Side-chain substitutions in an antibody Fv designed against an RmlD-like protein

The starting design was an antibody Fv modelled against an RmlD-like substrate binding domain-containing protein from Cyanobacteriota. All structures and binding effects described here are computed predictions, not experimental findings.

Target: MLYPQVTICRMPLMFGTAPAQSSRFIQPFIRVLRSHQPLALFTDEWRTPVSATTAAQGLLLALNHPGELFHLGGKERISRYQFGQLMAESLHLPTELIQPARQQDVPMAAPRPQDVSLDSSKAFSLGYNPPSLQTQLQALQGQV

Starting design: VH: QVQLQESGPGLVKPSETLSLTCTVSGFSITKYQWHWVRQAPGKGLEWLGVIFVGGGTFYNTPFTSRLTISVDTSKNQFSLKLSSVTAADTAVYYCARSGNLAFDHWGQGTLVTVSS VL: EIVLTQSPDFQSVTPKEKVTITCRASQSVFSILHWYQQKPDQSPKLLIKHASTLVSGIPSRFSGSGSGTDFTLTINSLEAEDAATYYCQQGLNIPVTFGQGTKLEIK

Predicted structure:
Amino acid sequence: MLYPQVTICRMPLMFGTAPAQSSRFIQPFIRVLRSHQPLALFTDEWRTPVSATTAAQGLLLALNHPGELFHLGGKERISRYQFGQLMAESLHLPTELIQPARQQDVPMAAPRPQDVSLDSSKAFSLGYNPPSLQTQLQALQGQV
Amino acid sequence: QVQLQESGPGLVKPSETLSLTCTVSGFSITKYQWHWVRQAPGKGLEWLGVIFVGGGTFYNTPFTSRLTISVDTSKNQFSLKLSSVTAADTAVYYCARSGNLAFDHWGQGTLVTVSS
Amino acid sequence: EIVLTQSPDFQSVTPKEKVTITCRASQSVFSILHWYQQKPDQSPKLLIKHASTLVSGIPSRFSGSGSGTDFTLTINSLEAEDAATYYCQQGLNIPVTFGQGTKLEIK
Repeated sequence: MLYPQVTICRMPLMFGTAPAQSSRFIQPFIRVLRSHQPLALFTDEWRTPVSATTAAQGLLLALNHPGELFHLGGKERISRYQFGQLMAESLHLPTELIQPARQQDVPMAAPRPQDVSLDSSKAFSLGYNPPSLQTQLQALQGQV
Repeated sequence: QVQLQESGPGLVKPSETLSLTCTVSGFSITKYQWHWVRQAPGKGLEWLGVIFVGGGTFYNTPFTSRLTISVDTSKNQFSLKLSSVTAADTAVYYCARSGNLAFDHWGQGTLVTVSS
Repeated sequence: EIVLTQSPDFQSVTPKEKVTITCRASQSVFSILHWYQQKPDQSPKLLIKHASTLVSGIPSRFSGSGSGTDFTLTINSLEAEDAATYYCQQGLNIPVTFGQGTKLEIK
């Protein structure tokens, strides 16, 4: 074994600043809503998202713990639909355009995992302290 | 300017199907979300289900086997059918519009009594 | 299913007084909680959306606050026409759920 002290971090779904035309998570959602188009989001896909800034703080903490496995998810488990509602409210986007959807209503080549949320209790106990999603999303106002 | 109006029979016999129509004026039914909500006499509000443009429906868990919500875009109407009714289904039935599950417009309600 | 519990069930109040109604959710609904007014023999009317956003045309004596599990509707100076039943409603999860209602009467 060449790297016995490797620290492994499982990352959650992340969001942050990016150019308006980016395909990164949340920018397509923002673009659709700003174009006054409906945005359909799954009610049956669960995640523990954090901002990129919050994830970076978790990575810095993990550097002090060689040879360990960390999950760096947020404290809030949320569906994609629920996240969109909170995002639109926090960024002052038209919330009325967000619509719930189910995976069973969309043809798919393969099943999608419904719950990819992370249990990050170990990281929390060592000082990883993600803010609320509302706080993290509000910090993006004017930058997205 | 957006108006919703329920219509249908006020009396339904047990075991039969309750059928109501909501007529929408001043707004296209192809946008937003369209709901049925009921209120038994002296009781609170109970959400039944919703239909979305693009064909999706969601029903409250107790009603999944008995409830059908459908839309007729040519008439700007959506409808409720509730099969196998009992006296427990006696209520005022409201249709309502929502953007993101906040009910910003309601019909005036129609009382449906289930009685032999 | 998210259960919403309102308090009190009933309140008799004097005009011009401040009225507070609470709503507690069985799990976090973030800020996705709405308030309705229902007068006798009328349909519900949306007052406040997303915990604190006053709907256009609703008098400014109405306000809302809270996030997570604990929410409050406040009427700062009660008017006689405010006698009604008030409901909270969460829009976070399907199925949509309502609180049991709080009836306000005027002394």

With each chain numbered sequentially, heavy-chain CDR-H2 lay along the target from Pro100 to Arg102, while CDR-H1 and CDR-H3 reached helical residues including Tyr81, Gln85, Thr95 and Glu96. The light chain covered the target helix bearing Gln82, Gln85 and Glu89, hydrogen bonding to each. This design was the first baseline, the best so far against which a variant was judged.

Heavy-chain Phe58 to Val replaced a ring that rested on target Pro100, Ala101 and Arg102. In this variant, predicted recognition of the target was far poorer. No reliable pose emerged, perhaps because a short, branched side chain could not span that surface.

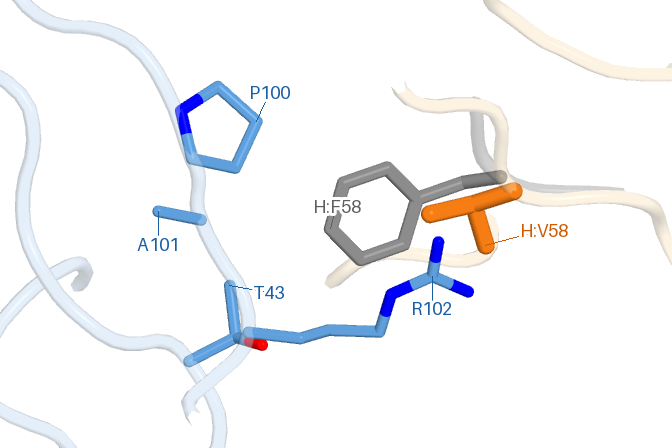
Heavy-chain Phe58 to Val near target Pro100, Ala101 and Arg102, with the old side chain gray, the new one orange and target residues blue. Throughout, dashed lines are the polar contacts of just the one model drawn; the text follows the consensus of the predictions, so the two can differ.

Heavy-chain Gly99 to Arg put a long, charged side chain where glycine had only grazed target Glu96. The variant probably bound much worse, according to the prediction. It could not be placed with confidence, and the loop may have lacked room for arginine.

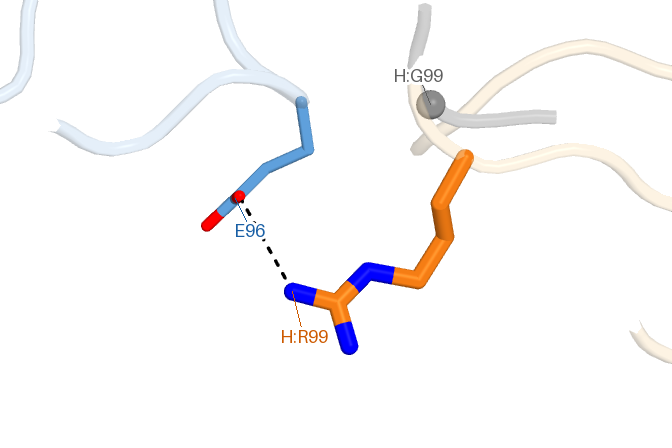
Heavy-chain Gly99 to Arg beside target Glu96.

Consider next heavy-chain Phe52 to Tyr together with light-chain Asn93 to Asp. The phenylalanine had touched target Pro100, and the asparagine had hydrogen bonded to target Gln82. The pair helped predicted binding and became the baseline. Tyrosine reached target Gln99 as well as Pro100, while aspartate kept the bond to Gln82 and settled against it. Heavy-chain Gln33 and Gly99 also gained hydrogen bonds to the backbone of target Glu96, although some other contacts were lost. Either substitution could have been responsible.

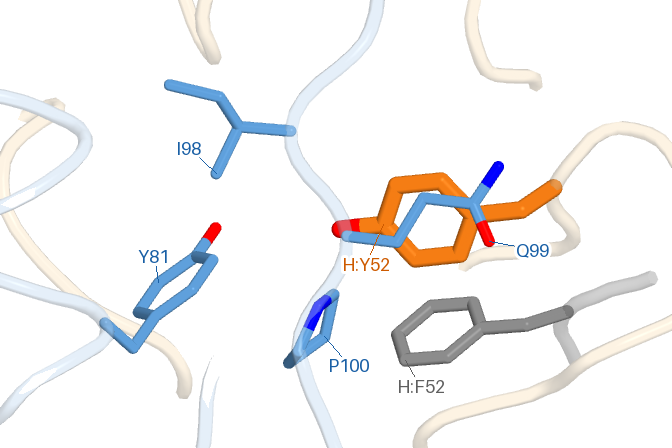
Heavy-chain Phe52 to Tyr with target Tyr81, Ile98, Gln99 and Pro100.

Heavy-chain Asn100 to Phe came with light-chain Phe30 to Asn. The original asparagine lay against target Thr95, and the original ring covered target Glu76, Ile78, Leu86 and Gln134. This binder was predicted to be far looser than the baseline, and its position on the target was uncertain. Stripping a ring from a partly hydrophobic patch was a plausible cause, but so was crowding in CDR-H3.

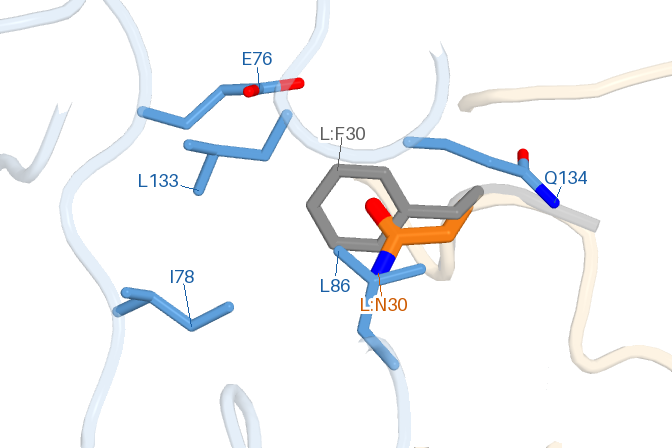
Light-chain Phe30 to Asn with target Glu76, Ile78, Leu86, Leu133 and Gln134.

Heavy-chain Asn100 to Gln lengthened the amide side chain next to target Thr95. The modelled complex held about as tightly as the baseline, which was retained. Glutamine touched target Gln85 as well as Thr95, but the backbone hydrogen bond between heavy-chain Gly99 and target Glu96 disappeared, so gain and loss may have cancelled.

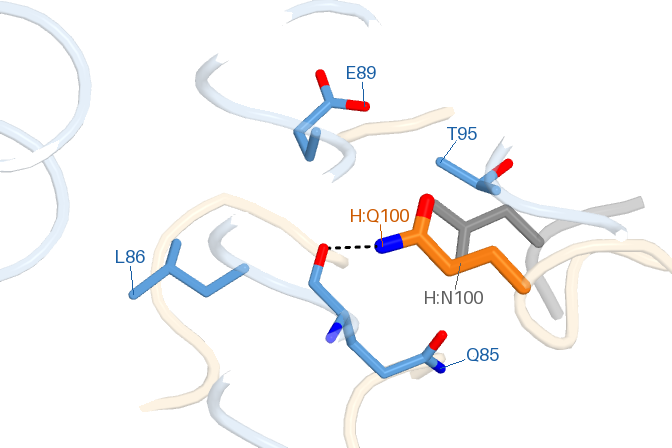
Heavy-chain Asn100 to Gln with target Gln85, Leu86, Glu89 and Thr95.

Heavy-chain Phe58 to His exchanged the ring on target Pro100 for a smaller, more polar one. Predicted recognition was poorer. The pose shifted, histidine only brushed target Arg102, and heavy-chain Gln33 let go of target Glu96. Histidine seemed to give up nonpolar contact without supplying a strong interaction in return.

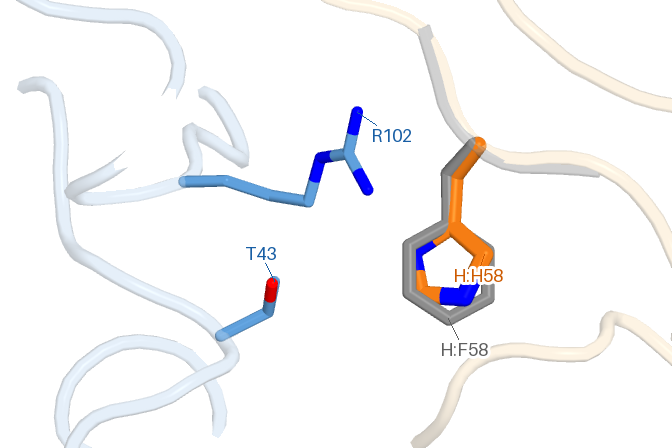
Heavy-chain Phe58 to His near target Thr43 and Arg102.

Heavy-chain Asn100 to Ser and light-chain Ile94 to Gly trimmed an amide touching target Thr95 and removed a side chain lying on target Tyr81 and Pro100. The variant was expected to bind much worse, and no dependable pose was found. Losing isoleucine's hydrophobic contact may have mattered, though its effect could not be separated from that of the serine.

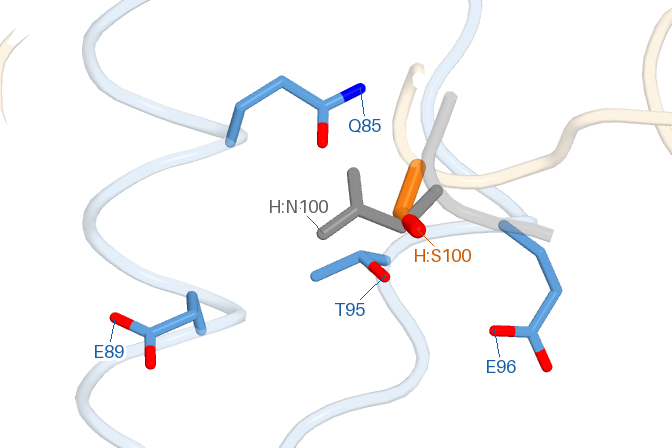
Heavy-chain Asn100 to Ser with target Gln85, Glu89, Thr95 and Glu96.

Now take heavy-chain Tyr52 to Leu, where the ring had leaned on target Gln99 and Pro100. It improved predicted binding and was carried forward. Leucine kept those contacts, and hydrogen bonds appeared from heavy-chain Thr57 to target Arg102, heavy-chain Asn100 to target Thr95, and light-chain Leu92 to target Gln85. An aromatic ring was apparently unnecessary here, and a compact hydrophobic group may have let the surrounding loops settle better.

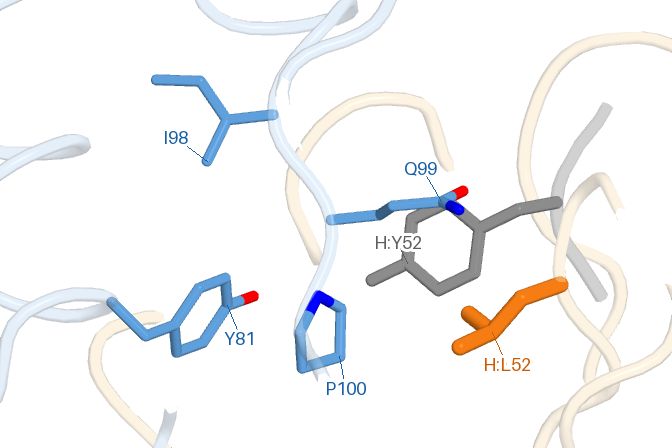
Heavy-chain Tyr52 to Leu with target Tyr81, Ile98, Gln99 and Pro100.

Heavy-chain Gly99 to Ile added branched bulk where glycine skimmed the target from Thr95 to Ile98. The predicted result was a looser binder than the baseline. Isoleucine made only glancing contact with target Glu96, and heavy-chain Thr57 and Phe58 lost contacts with target Arg102 and Ala101, respectively. Together with the arginine result, this suggested a need for glycine's small size or backbone freedom.

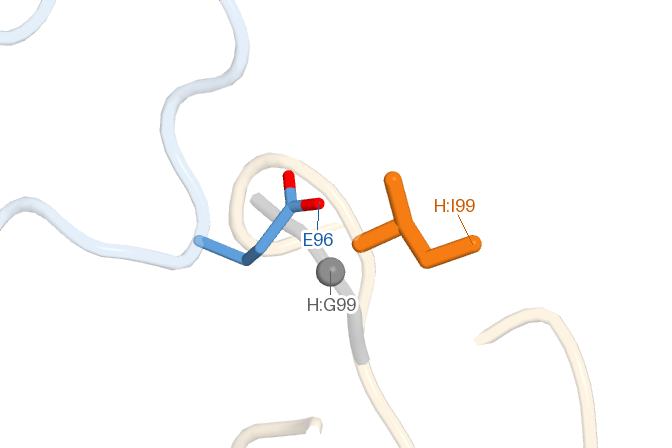
Heavy-chain Gly99 to Ile beside target Glu96.

Heavy-chain Tyr32 to Lys was paired with light-chain Leu92 to Arg. The tyrosine had rested on target Glu96, while the leucine touched target Gln82 and made a backbone hydrogen bond to Gln85. The computed complex held less tightly than the baseline. Lysine scarcely reached Glu96 despite their opposite charges, and arginine stayed on Gln82 but lost the bond to Gln85. Either loss could have contributed.

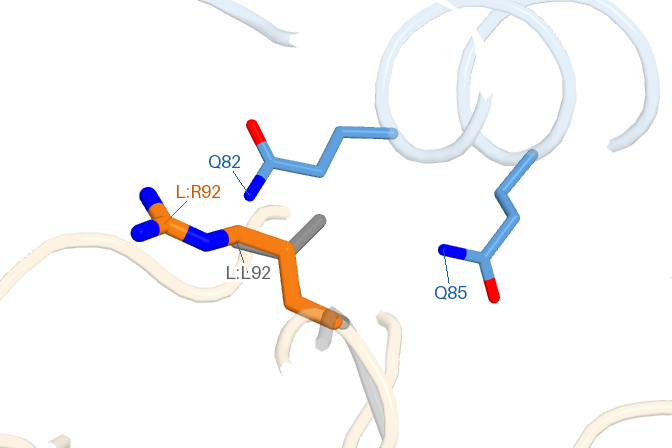
Light-chain Leu92 to Arg with target Gln82 and Gln85.

Heavy-chain Val53 to Asn and Thr57 to Lys changed residues that made backbone hydrogen bonds to target Gln99 and Arg102, respectively. Predicted recognition was essentially intact, and the baseline stayed. Both bonds survived, presumably because they did not rely on the binder's side chains.

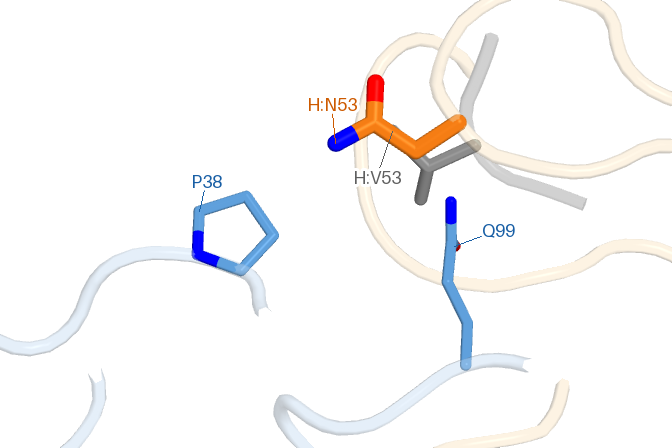
Heavy-chain Val53 to Asn near target Pro38 and Gln99.

Heavy-chain Phe58 to Ile and light-chain Phe30 to Leu removed the ring on target Pro100, Ala101 and Arg102 and the ring on target Glu76, Ile78 and Leu86. By prediction, the variant probably bound far worse. Isoleucine retained only Pro100, and leucine no longer reached Leu86. Hydrophobic character without reach seemed insufficient, although neither substitution was tested alone.

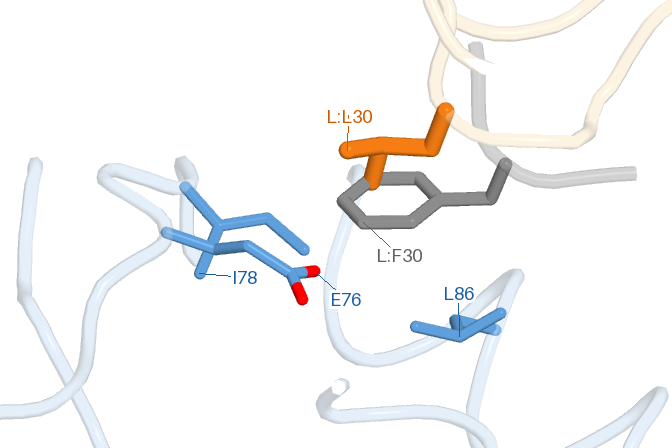
Light-chain Phe30 to Leu with target Glu76, Ile78 and Leu86.

Turn to light-chain Leu92 to Met, at the residue that touched target Gln82 and bonded through its backbone to Gln85. It hurt predicted binding. Methionine preserved both interactions, so the local contacts did not explain the result. Farther away, heavy-chain Tyr32 left target Glu96 and light-chain His50 left target Glu89, but the preceding Val53 and Thr57 variant of the heavy chain had tolerated those same losses.

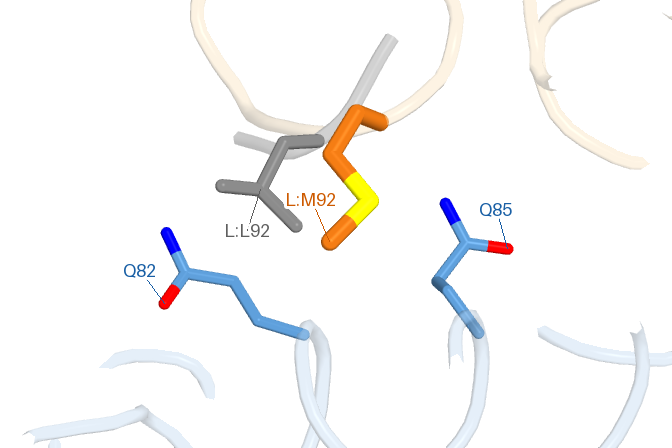
Light-chain Leu92 to Met with target Gln82 and Gln85.

Heavy-chain Ser98 to Arg enlarged a residue that had no consistent contact with the target. The binder was predicted to be tighter than the baseline and replaced it. Arginine only brushed target Tyr81, Gln85 and Glu96. Elsewhere, heavy-chain Gln33 gained a hydrogen bond to the backbone of target Ile98, and heavy-chain Val53 and Leu101 met target Pro38 and Gln85, while heavy-chain Asn100 left target Thr95. The benefit may have been indirect, with a larger side chain reseating the loops.

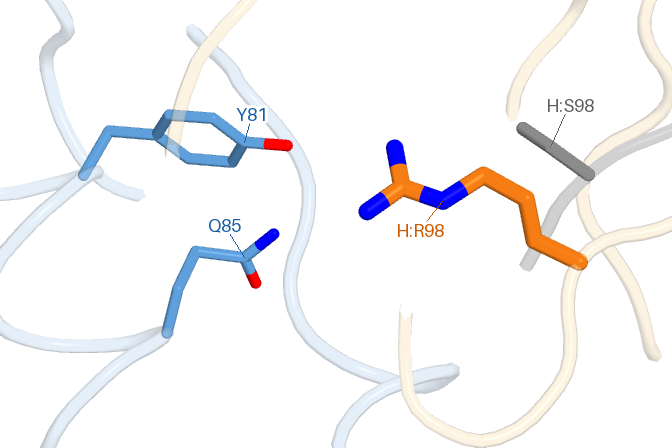
Heavy-chain Ser98 to Arg near target Tyr81 and Gln85.

Heavy-chain Phe58 to Glu put an acid in place of the ring spanning target Pro100, Ala101 and Arg102. The modelled complex was about as tight as the baseline, and the substitution was not kept. Glutamate still touched Pro100 and formed a salt bridge with Arg102. That charge pairing plausibly compensated for the ring in a way that valine, histidine and isoleucine could not.

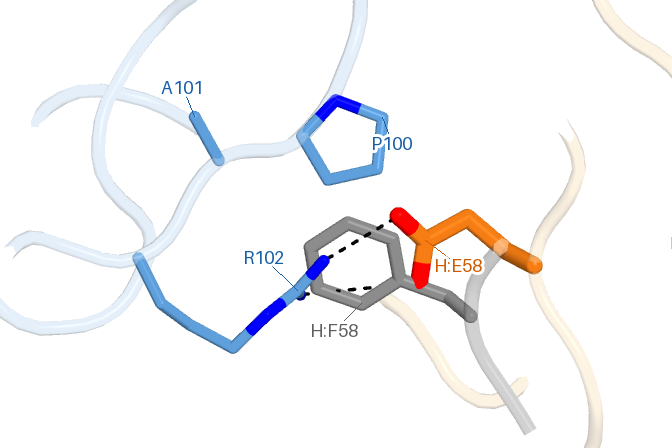
Heavy-chain Phe58 to Glu with target Pro100, Ala101 and Arg102.

Heavy-chain Thr57 to Tyr accompanied heavy-chain Arg98 to Tyr. The threonine by now had no lasting target contact, and the arginine lightly touched target Tyr81, Gln85 and Glu96. Predicted recognition was about the same, leaving the baseline in place. Neither tyrosine engaged the target steadily, which fitted the idea that bulk mattered more than charge at heavy-chain position 98, though the paired change left this uncertain.

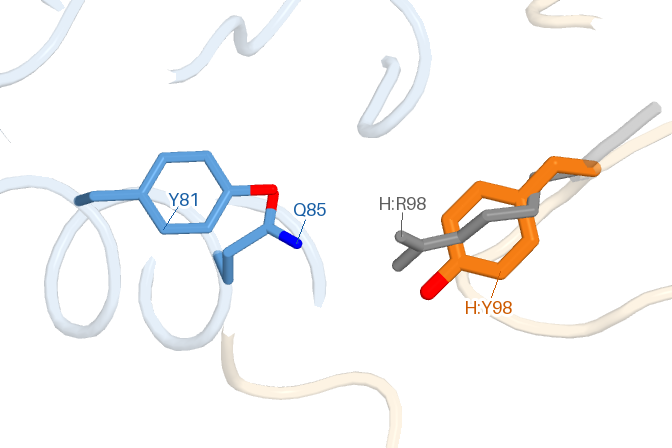
Heavy-chain Arg98 to Tyr near target Tyr81 and Gln85.

The best design overall carried heavy-chain Phe52 to Leu, heavy-chain Ser98 to Arg and light-chain Asn93 to Asp. It was predicted to bind far better than the start, with a confidently modelled interface.

Final design: VH: QVQLQESGPGLVKPSETLSLTCTVSGFSITKYQWHWVRQAPGKGLEWLGVILVGGGTFYNTPFTSRLTISVDTSKNQFSLKLSSVTAADTAVYYCARRGNLAFDHWGQGTLVTVSS VL: EIVLTQSPDFQSVTPKEKVTITCRASQSVFSILHWYQQKPDQSPKLLIKHASTLVSGIPSRFSGSGSGTDFTLTINSLEAEDAATYYCQQGLDIPVTFGQGTKLEIK

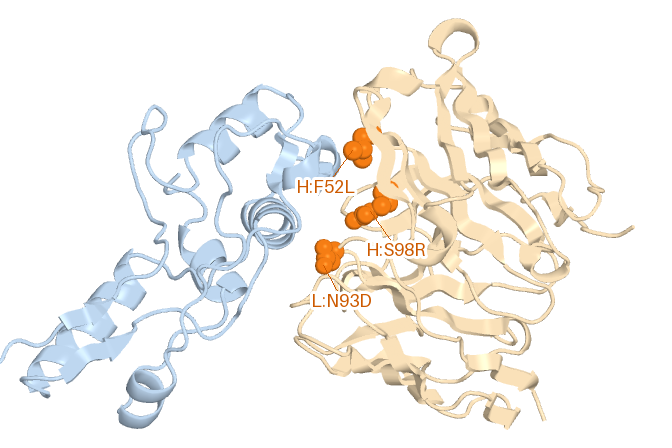
The whole final complex, with the target pale blue, the binder pale orange and the side chains that differ from the start as orange spheres.

The predictions favored a binder that covered both the target stretch from Glu96 to Arg102 and the helix around Gln82 and Gln85. On the heavy chain, that meant compact, hydrophobic Leu52 on target Gln99 and Pro100, polar Gln33 bonding to the target backbone, and either phenylalanine or a salt-bridging glutamate at position 58. In CDR-H3, they favored glycine at 99 and a large residue at 98, and accepted either amide at 100. On the light chain, they favored Leu92 beside target Gln82 and, on evidence from paired substitutions only, Asp93 bonding to that glutamine, Phe30 over target Ile78 and Leu86, and Ile94 against target Tyr81 and Pro100. They disfavored bulk at heavy-chain 99, smaller uncharged residues at heavy-chain 58, and long, flexible replacements for light-chain Leu92.